# Shaping a minibinder for a DUF4369 protein

How can a small protein cover greasy side chains while satisfying the charged and polar groups scattered among them? That is the problem posed by this site on a DUF4369 domain-containing protein from unclassified Flavobacteriaceae, which spans helices, strands and loops.

Target sequence: MKHTIAKLFLITLLVSCSSPKKDMQVTVEVKNLKKGTLYLERVQDSVLVAVDSIFLGREKAVVLQADLDHPELFYILLDRNQTNDIDNRIPFFGHAGEISIQTTLDDYVTKAEVSGSPTQEIYNAYLRVIRQFNNEELDLLAAYLQAQISQNADSLTLVKQQTASLSKRKILFTVNFAVNNANSVVAPYLALSELPKVSKSLLDTIAASMSDDVANSRYGMFLTDFLSELEN

Starting 77-residue minibinder: MDRLEKVLELLANTDIDLSEEDIDYIADVLIRYKYKQGPGTFVFYKYDDGKPYFPNDEYYKEYGKRKIKRLQKRYSR

Every structure and binding outcome here is predicted by computer, not measured. Each design adds mutations to the incumbent, the best binder so far, and is compared with it.

## Design 1

Can a variant changing tyrosine 63 to glutamate out-bind the starting binder?

Prediction: No, it ties. Neither side chain at this helix 3 position keeps steady contact with the target, which may explain why the charge is tolerated. The backbone of binder Thr41 loses its hydrogen bond to target Tyr189 without evident cost. The starting binder remains the incumbent.

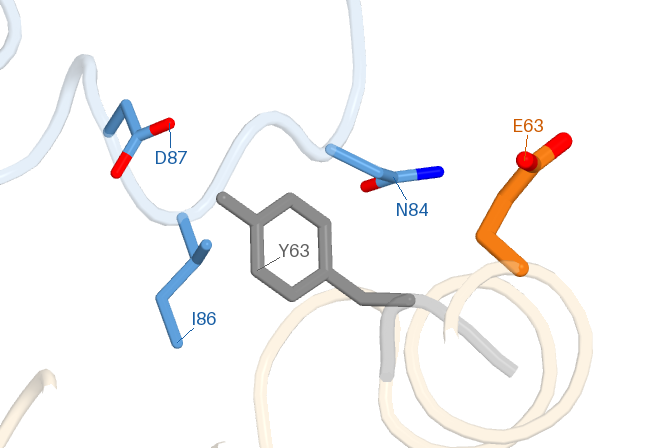
Tyrosine 63 to glutamate, with the old side chain gray, the new one orange, and target Asn84, Ile86 and Asp87 blue. Only one of the repeated predictions is pictured each time, with dashes for its possible hydrogen bonds; the text counts only contacts that most of the models share.

## Design 2

Are valine 29 to alanine, threonine 41 to glutamine and phenylalanine 44 to aspartate likely to make the binder stickier?

Prediction: No, binding is likely unchanged, and the incumbent stays. In helix 2, the smaller Ala29 keeps target Glu137 but loses Leu138 and Leu141. In the following loop, Gln41 gives up target Pro91, Tyr123 and Tyr189, while Asp44 trades target Val43 for Ser46. The binder shifts, and new contacts, including a salt bridge from its Arg32 to target Glu137, may offset the losses.

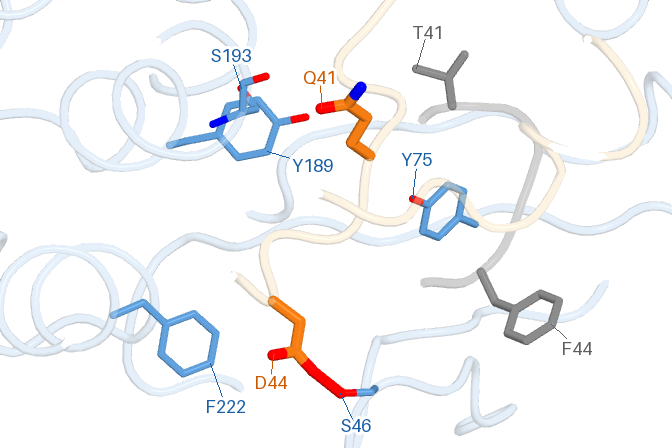
Phenylalanine 44 to aspartate and threonine 41 to glutamine, with target Ser46, Tyr75 and Tyr189 and the old binder overlaid on the new pose.

## Design 3

What is the binding consequence of isoleucine 26 to alanine, asparagine 56 to methionine and aspartate 57 to leucine?

Prediction: Enhanced binding, and all three mutations carry forward. Ala26 in helix 2 still rests against target Leu141. In helix 3, Met56 reaches target Arg89, which the asparagine does not, while position 57 stays out of contact. Methionine's long nonpolar chain plausibly suits arginine's hydrocarbon stem, but no mutation can be credited separately. Binder Leu18 also gains contact with target Leu145.

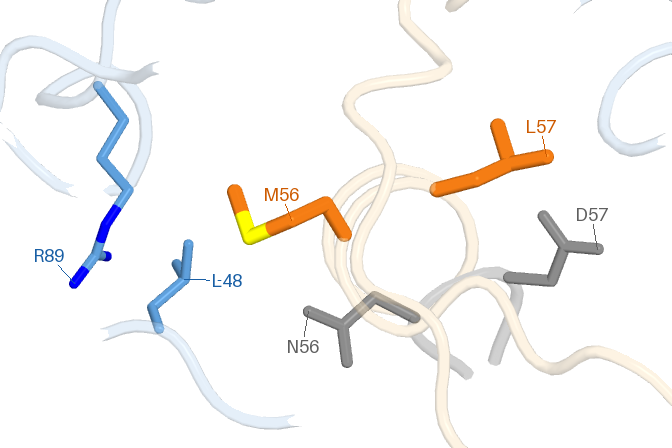
Asparagine 56 to methionine and aspartate 57 to leucine, with target Leu48 and Arg89.

## Design 4

How does tyrosine 59 to lysine alter recognition of the target?

Prediction: Recognition is unchanged, so the incumbent stays. The helix 3 tyrosine lies against target Ile86, whereas lysine only grazes it. Binder Lys34 loses its salt bridge to target Asp87, and binder Pro39 gains target Pro91. The ring appears dispensable here.

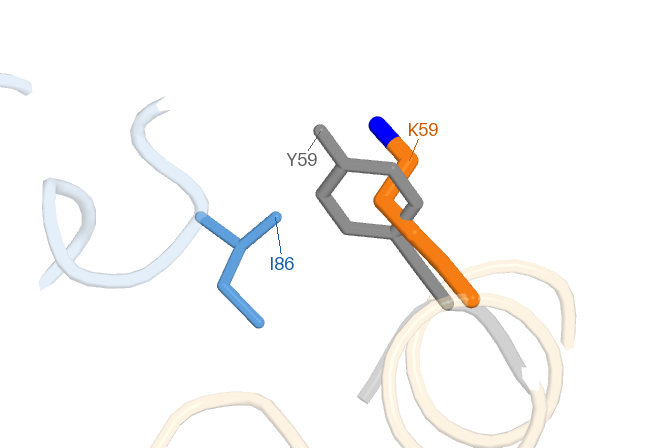
Tyrosine 59 to lysine, with target Ile86.

## Design 5

Before they go on the order sheet, do leucine 18 to methionine, aspartate 22 to asparagine and glutamine 37 to asparagine hurt binding?

Prediction: No, they are essentially neutral, and none is kept. Loop residue Met18 loses target Leu145. In helix 2, Asn22 preserves the hydrogen bond to target Tyr144, and Asn37 replaces glancing contacts with hydrogen bonds to target Arg131 and the Ala112 backbone. Polar gains may balance lost packing.

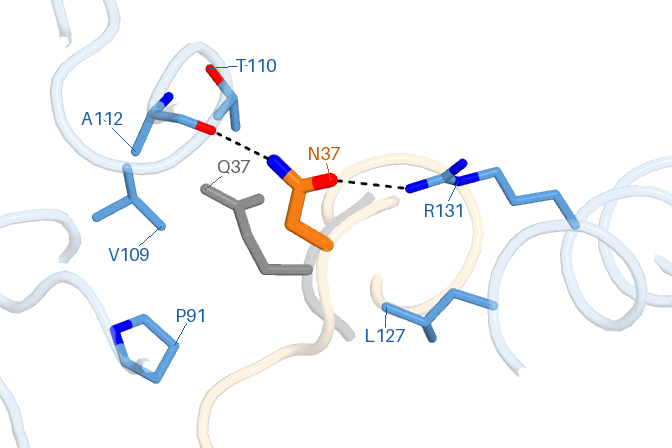
Glutamine 37 to asparagine, with target residues including Ala112, Leu127 and Arg131.

## Design 6

What's the verdict on arginine 3 to glutamine, leucine 30 to glutamine and phenylalanine 42 to leucine?

Prediction: Unfavourable, with far weaker binding, so the incumbent stays. In helix 1, Gln3 reduces a salt bridge with target Asp139 to a hydrogen bond. Gln30 in helix 2 loses a faint contact with target Leu138. In the loop, Phe42 nestles among target Tyr189, Tyr219 and Phe222, whereas leucine merely brushes target Leu73, Tyr75 and Tyr189. Lost aromatic packing and charge pairing are both plausible causes.

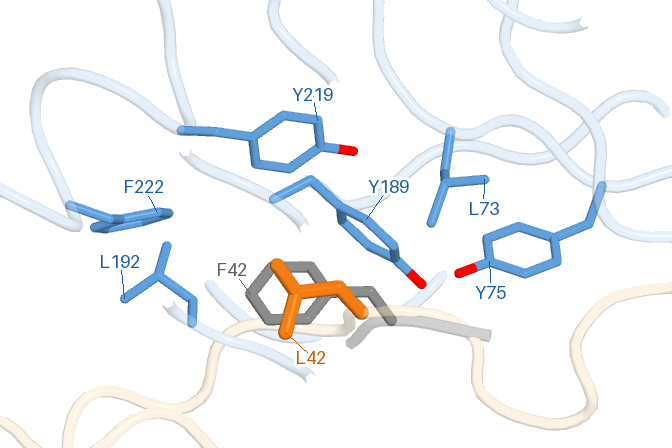
Phenylalanine 42 to leucine, with target Leu73, Tyr75, Tyr189, Tyr219 and Phe222.

## Design 7

Can a variant changing tyrosine 33 to tryptophan out-bind the incumbent?

Prediction: Yes, by a wide margin, and it becomes the incumbent. The helix 2 tyrosine sits against target Asn135 and Leu138. Tryptophan keeps target Leu138, extends to Asn134 and hydrogen-bonds to Asn135. Its broad ring and NH donor seem well matched to a leucine flanked by amides. Binder Tyr25 and Lys36 also gain hydrogen bonds to target Glu137 and Tyr123, respectively, suggesting that the whole helix seats better.

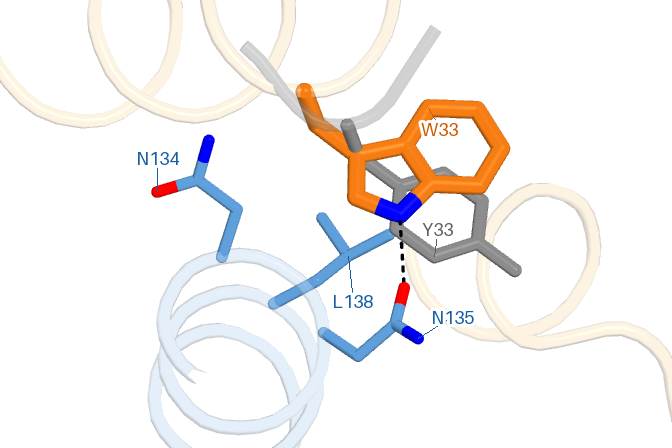
Tyrosine 33 to tryptophan, with target Asn134, Asn135 and Leu138.

## Design 8

Are glutamine 37 to lysine, tyrosine 45 to asparagine and tyrosine 53 to serine likely to make the binder stickier?

Prediction: No, likely less sticky, and the incumbent holds. Lys37 loses glutamine's contacts with target Thr110 and Arg131. In strand 1, Tyr45 covers target Val43 and Ser46, but asparagine scarcely reaches the valine. Position 53 in strand 2 has no lasting contact either way. The losses at 37 and 45 are plausible causes, though this design cannot separate them.

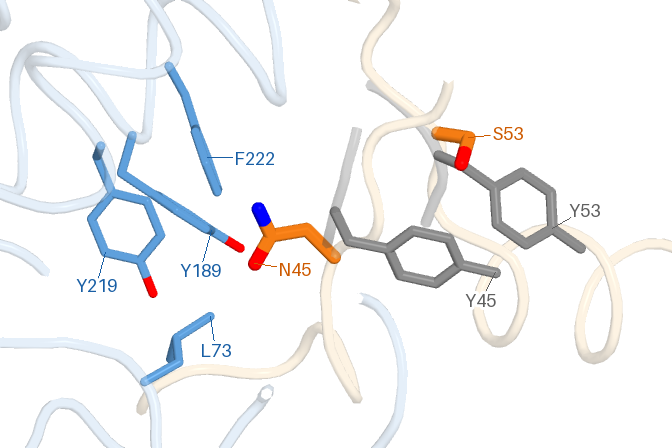
Tyrosine 45 to asparagine and tyrosine 53 to serine, with target Leu73, Tyr189, Tyr219 and Phe222 and the old binder overlaid on the new pose.

## Design 9

What does aspartate 49 to glutamate mean for binding?

Prediction: Reduced binding, so aspartate stays. This loop residue only skims target Glu229, and glutamate makes no stable contact, which hardly explains the result. The effect may be indirect: binder Pro52 loses target Phe222, and binder Tyr25 loses its hydrogen bond to target Glu137.

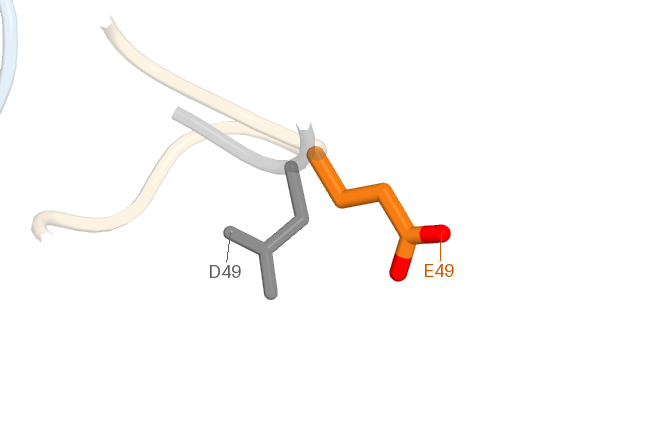
Aspartate 49 to glutamate, with no target residue near enough to draw.

## Design 10

How do aspartate 49 to glutamate, tyrosine 60 to lysine and arginine 66 to lysine alter recognition?

Prediction: Recognition worsens, and none is kept. In helix 3, Lys60 exchanges packing against target Ile86 for a hydrogen bond to its backbone and a salt bridge with target Asp87. Binder Glu49 and Lys66 make no steady contact. Glu49 is unfavourable alone and may account for the decline, which the new polar contacts do not reverse.

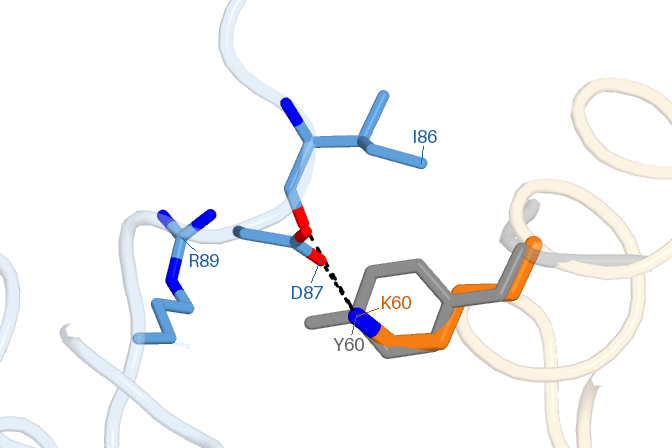
Tyrosine 60 to lysine, with target Ile86, Asp87 and Arg89.

## Design 11

Before it is ordered, does tyrosine 45 to asparagine alone hurt binding?

Prediction: Yes, binding suffers greatly, and tyrosine stays. The small amide loses target Val43 and Ser46, the binder shifts, and its Lys36 lets go of target Tyr123 and Leu127. The ring may help anchor this pose. The drop is larger than in design 8, which includes the same mutation, and the contacts do not clearly explain why.

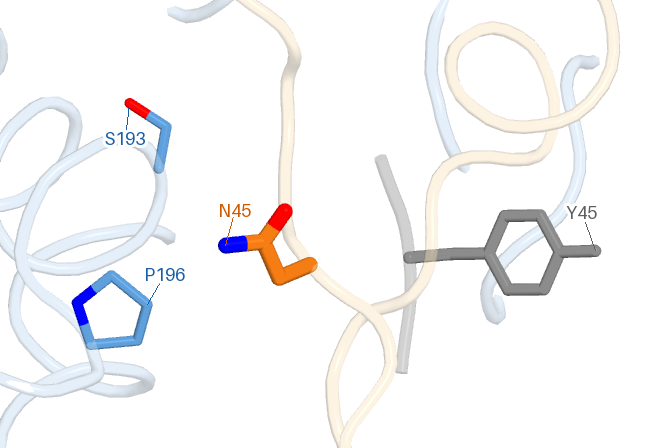
Tyrosine 45 to asparagine, with target Ser193 and Pro196 and the old binder overlaid on the new pose.

## Design 12

What's the verdict on tyrosine 45 to asparagine, aspartate 48 to proline and glycine 50 to phenylalanine?

Prediction: Unfavourable, with much weaker binding, so the incumbent remains. Loop residue Pro48 gains a backbone hydrogen bond to target Ser46. In strand 2, Phe50 replaces glycine's slight contacts with packing against target Leu192, Tyr219 and Phe222. Yet binder Asn45 is again disengaged and the pose moves, suggesting that these additions cannot replace the tyrosine.

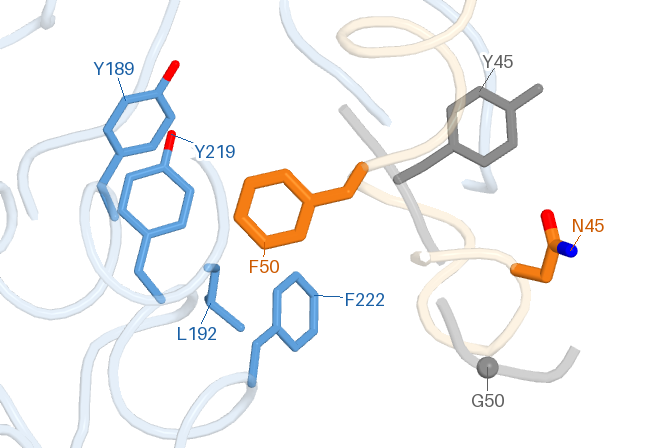
Glycine 50 to phenylalanine and tyrosine 45 to asparagine, with target Tyr189, Leu192, Tyr219 and Phe222 and the old binder overlaid on the new pose.

## Design 13

Can a variant changing arginine 3 to lysine, threonine 41 to isoleucine and lysine 46 to glutamate out-bind the incumbent?

Prediction: No, it falls short and is set aside. Lys3 preserves arginine's contacts, including the salt bridge to target Asp139. Ile41 adds target Pro91 and Phe92 to threonine's partners. In strand 1, Glu46 swaps a salt bridge with target Asp225 for one with target Arg218. The contacts offer no clear cause, though reversing a charge near an aspartate or removing threonine's hydroxyl could be costly.

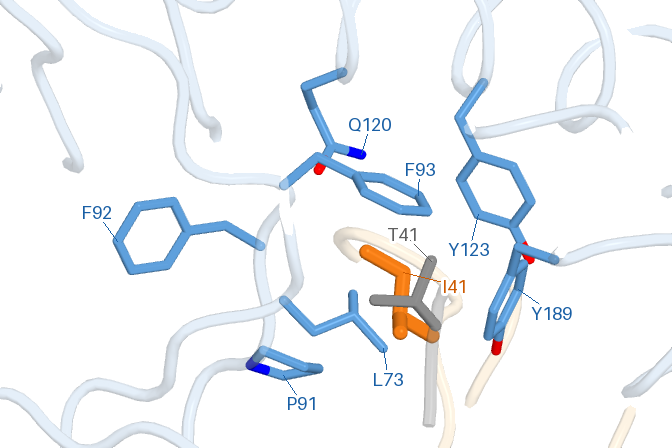
Threonine 41 to isoleucine, with target Leu73, Pro91, Phe92, Phe93, Tyr123 and Tyr189.

## Design 14

Is threonine 14 to serine likely to make the binder stickier?

Prediction: No, binding is likely unchanged, and threonine stays. Neither residue, in the loop after helix 1, steadily touches the target, so the missing methyl group probably matters little.

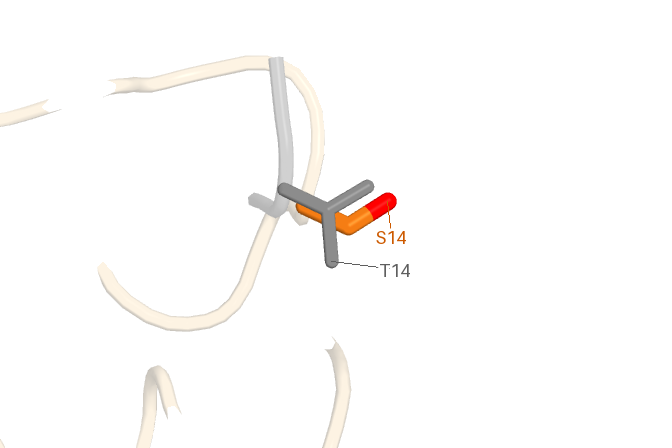
Threonine 14 to serine, with no target residue near enough to draw.

## Design 15

What is the binding consequence of alanine 26 to phenylalanine, lysine 34 to glutamine and lysine 36 to tyrosine?

Prediction: Greatly reduced binding, so the incumbent stands. All three lie in helix 2. Phe26 extends from target Leu141 to Tyr144 and Leu145, but binder Val7 and Leu18 lose their contacts with those leucines, perhaps through crowding. Gln34 loses the salt bridge to target Asp87. Tyr36 drops the hydrogen bond to target Tyr123 and turns the salt bridge with target Glu194 into a hydrogen bond. Added bulk, lost charge or both could be responsible.

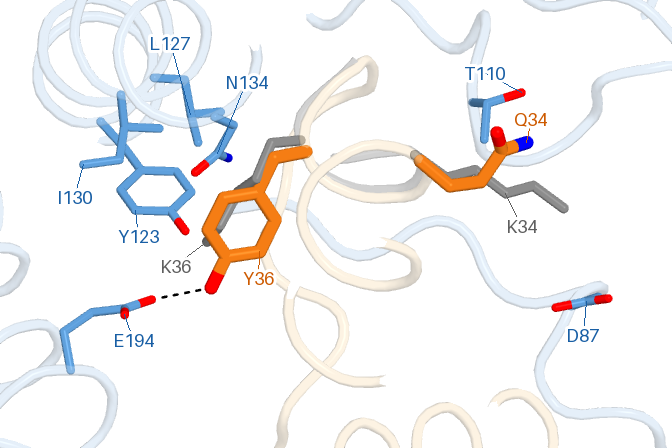
Lysine 36 to tyrosine and lysine 34 to glutamine, with target Asp87, Thr110, Tyr123, Leu127 and Glu194.

## What does this target want from a binder?

The overall best is design 7, predicted to bind far better than the start, with a confidently modelled interface. It carries isoleucine 26 to alanine, tyrosine 33 to tryptophan, asparagine 56 to methionine and aspartate 57 to leucine.

Final sequence: MDRLEKVLELLANTDIDLSEEDIDYAADVLIRWKYKQGPGTFVFYKYDDGKPYFPMLEYYKEYGKRKIKRLQKRYSR

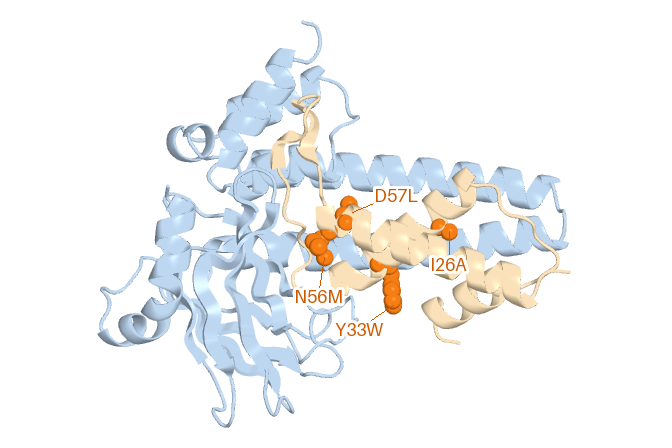
The final complex, with the target pale blue, the binder pale orange and side chains that differ from the start as orange spheres.

The predictions most clearly favour aromatic side chains at two binder positions, each tested alone: tryptophan at 33, against target Asn134, Asn135 and Leu138, and tyrosine at 45, against target Val43 and Ser46.

Support for the remaining positions comes from modelled contacts and combined mutations. Nonpolar binder residues at 7, 10, 18 and 26 cover the target helix bearing Leu138, Leu141 and Leu145. The binder loop from Thr41 to Phe44 lies across the hydrophobic patch around target Leu73 and Tyr189, and binder Met56 meets target Tyr75 and Arg89. Positive side chains at binder positions 3, 34, 36 and 46 pair with target Asp139, Asp87, Glu194 and Asp225, respectively.

The predictions disfavour asparagine at 45 and glutamate at 49, along with the combinations that remove those positive charges, shrink Phe42 or put a ring at 26. The changes tried at 14, 59 and 63 are tolerated without gain. Extra contacts at one position are no guarantee of better predicted binding, especially when existing ones are lost elsewhere.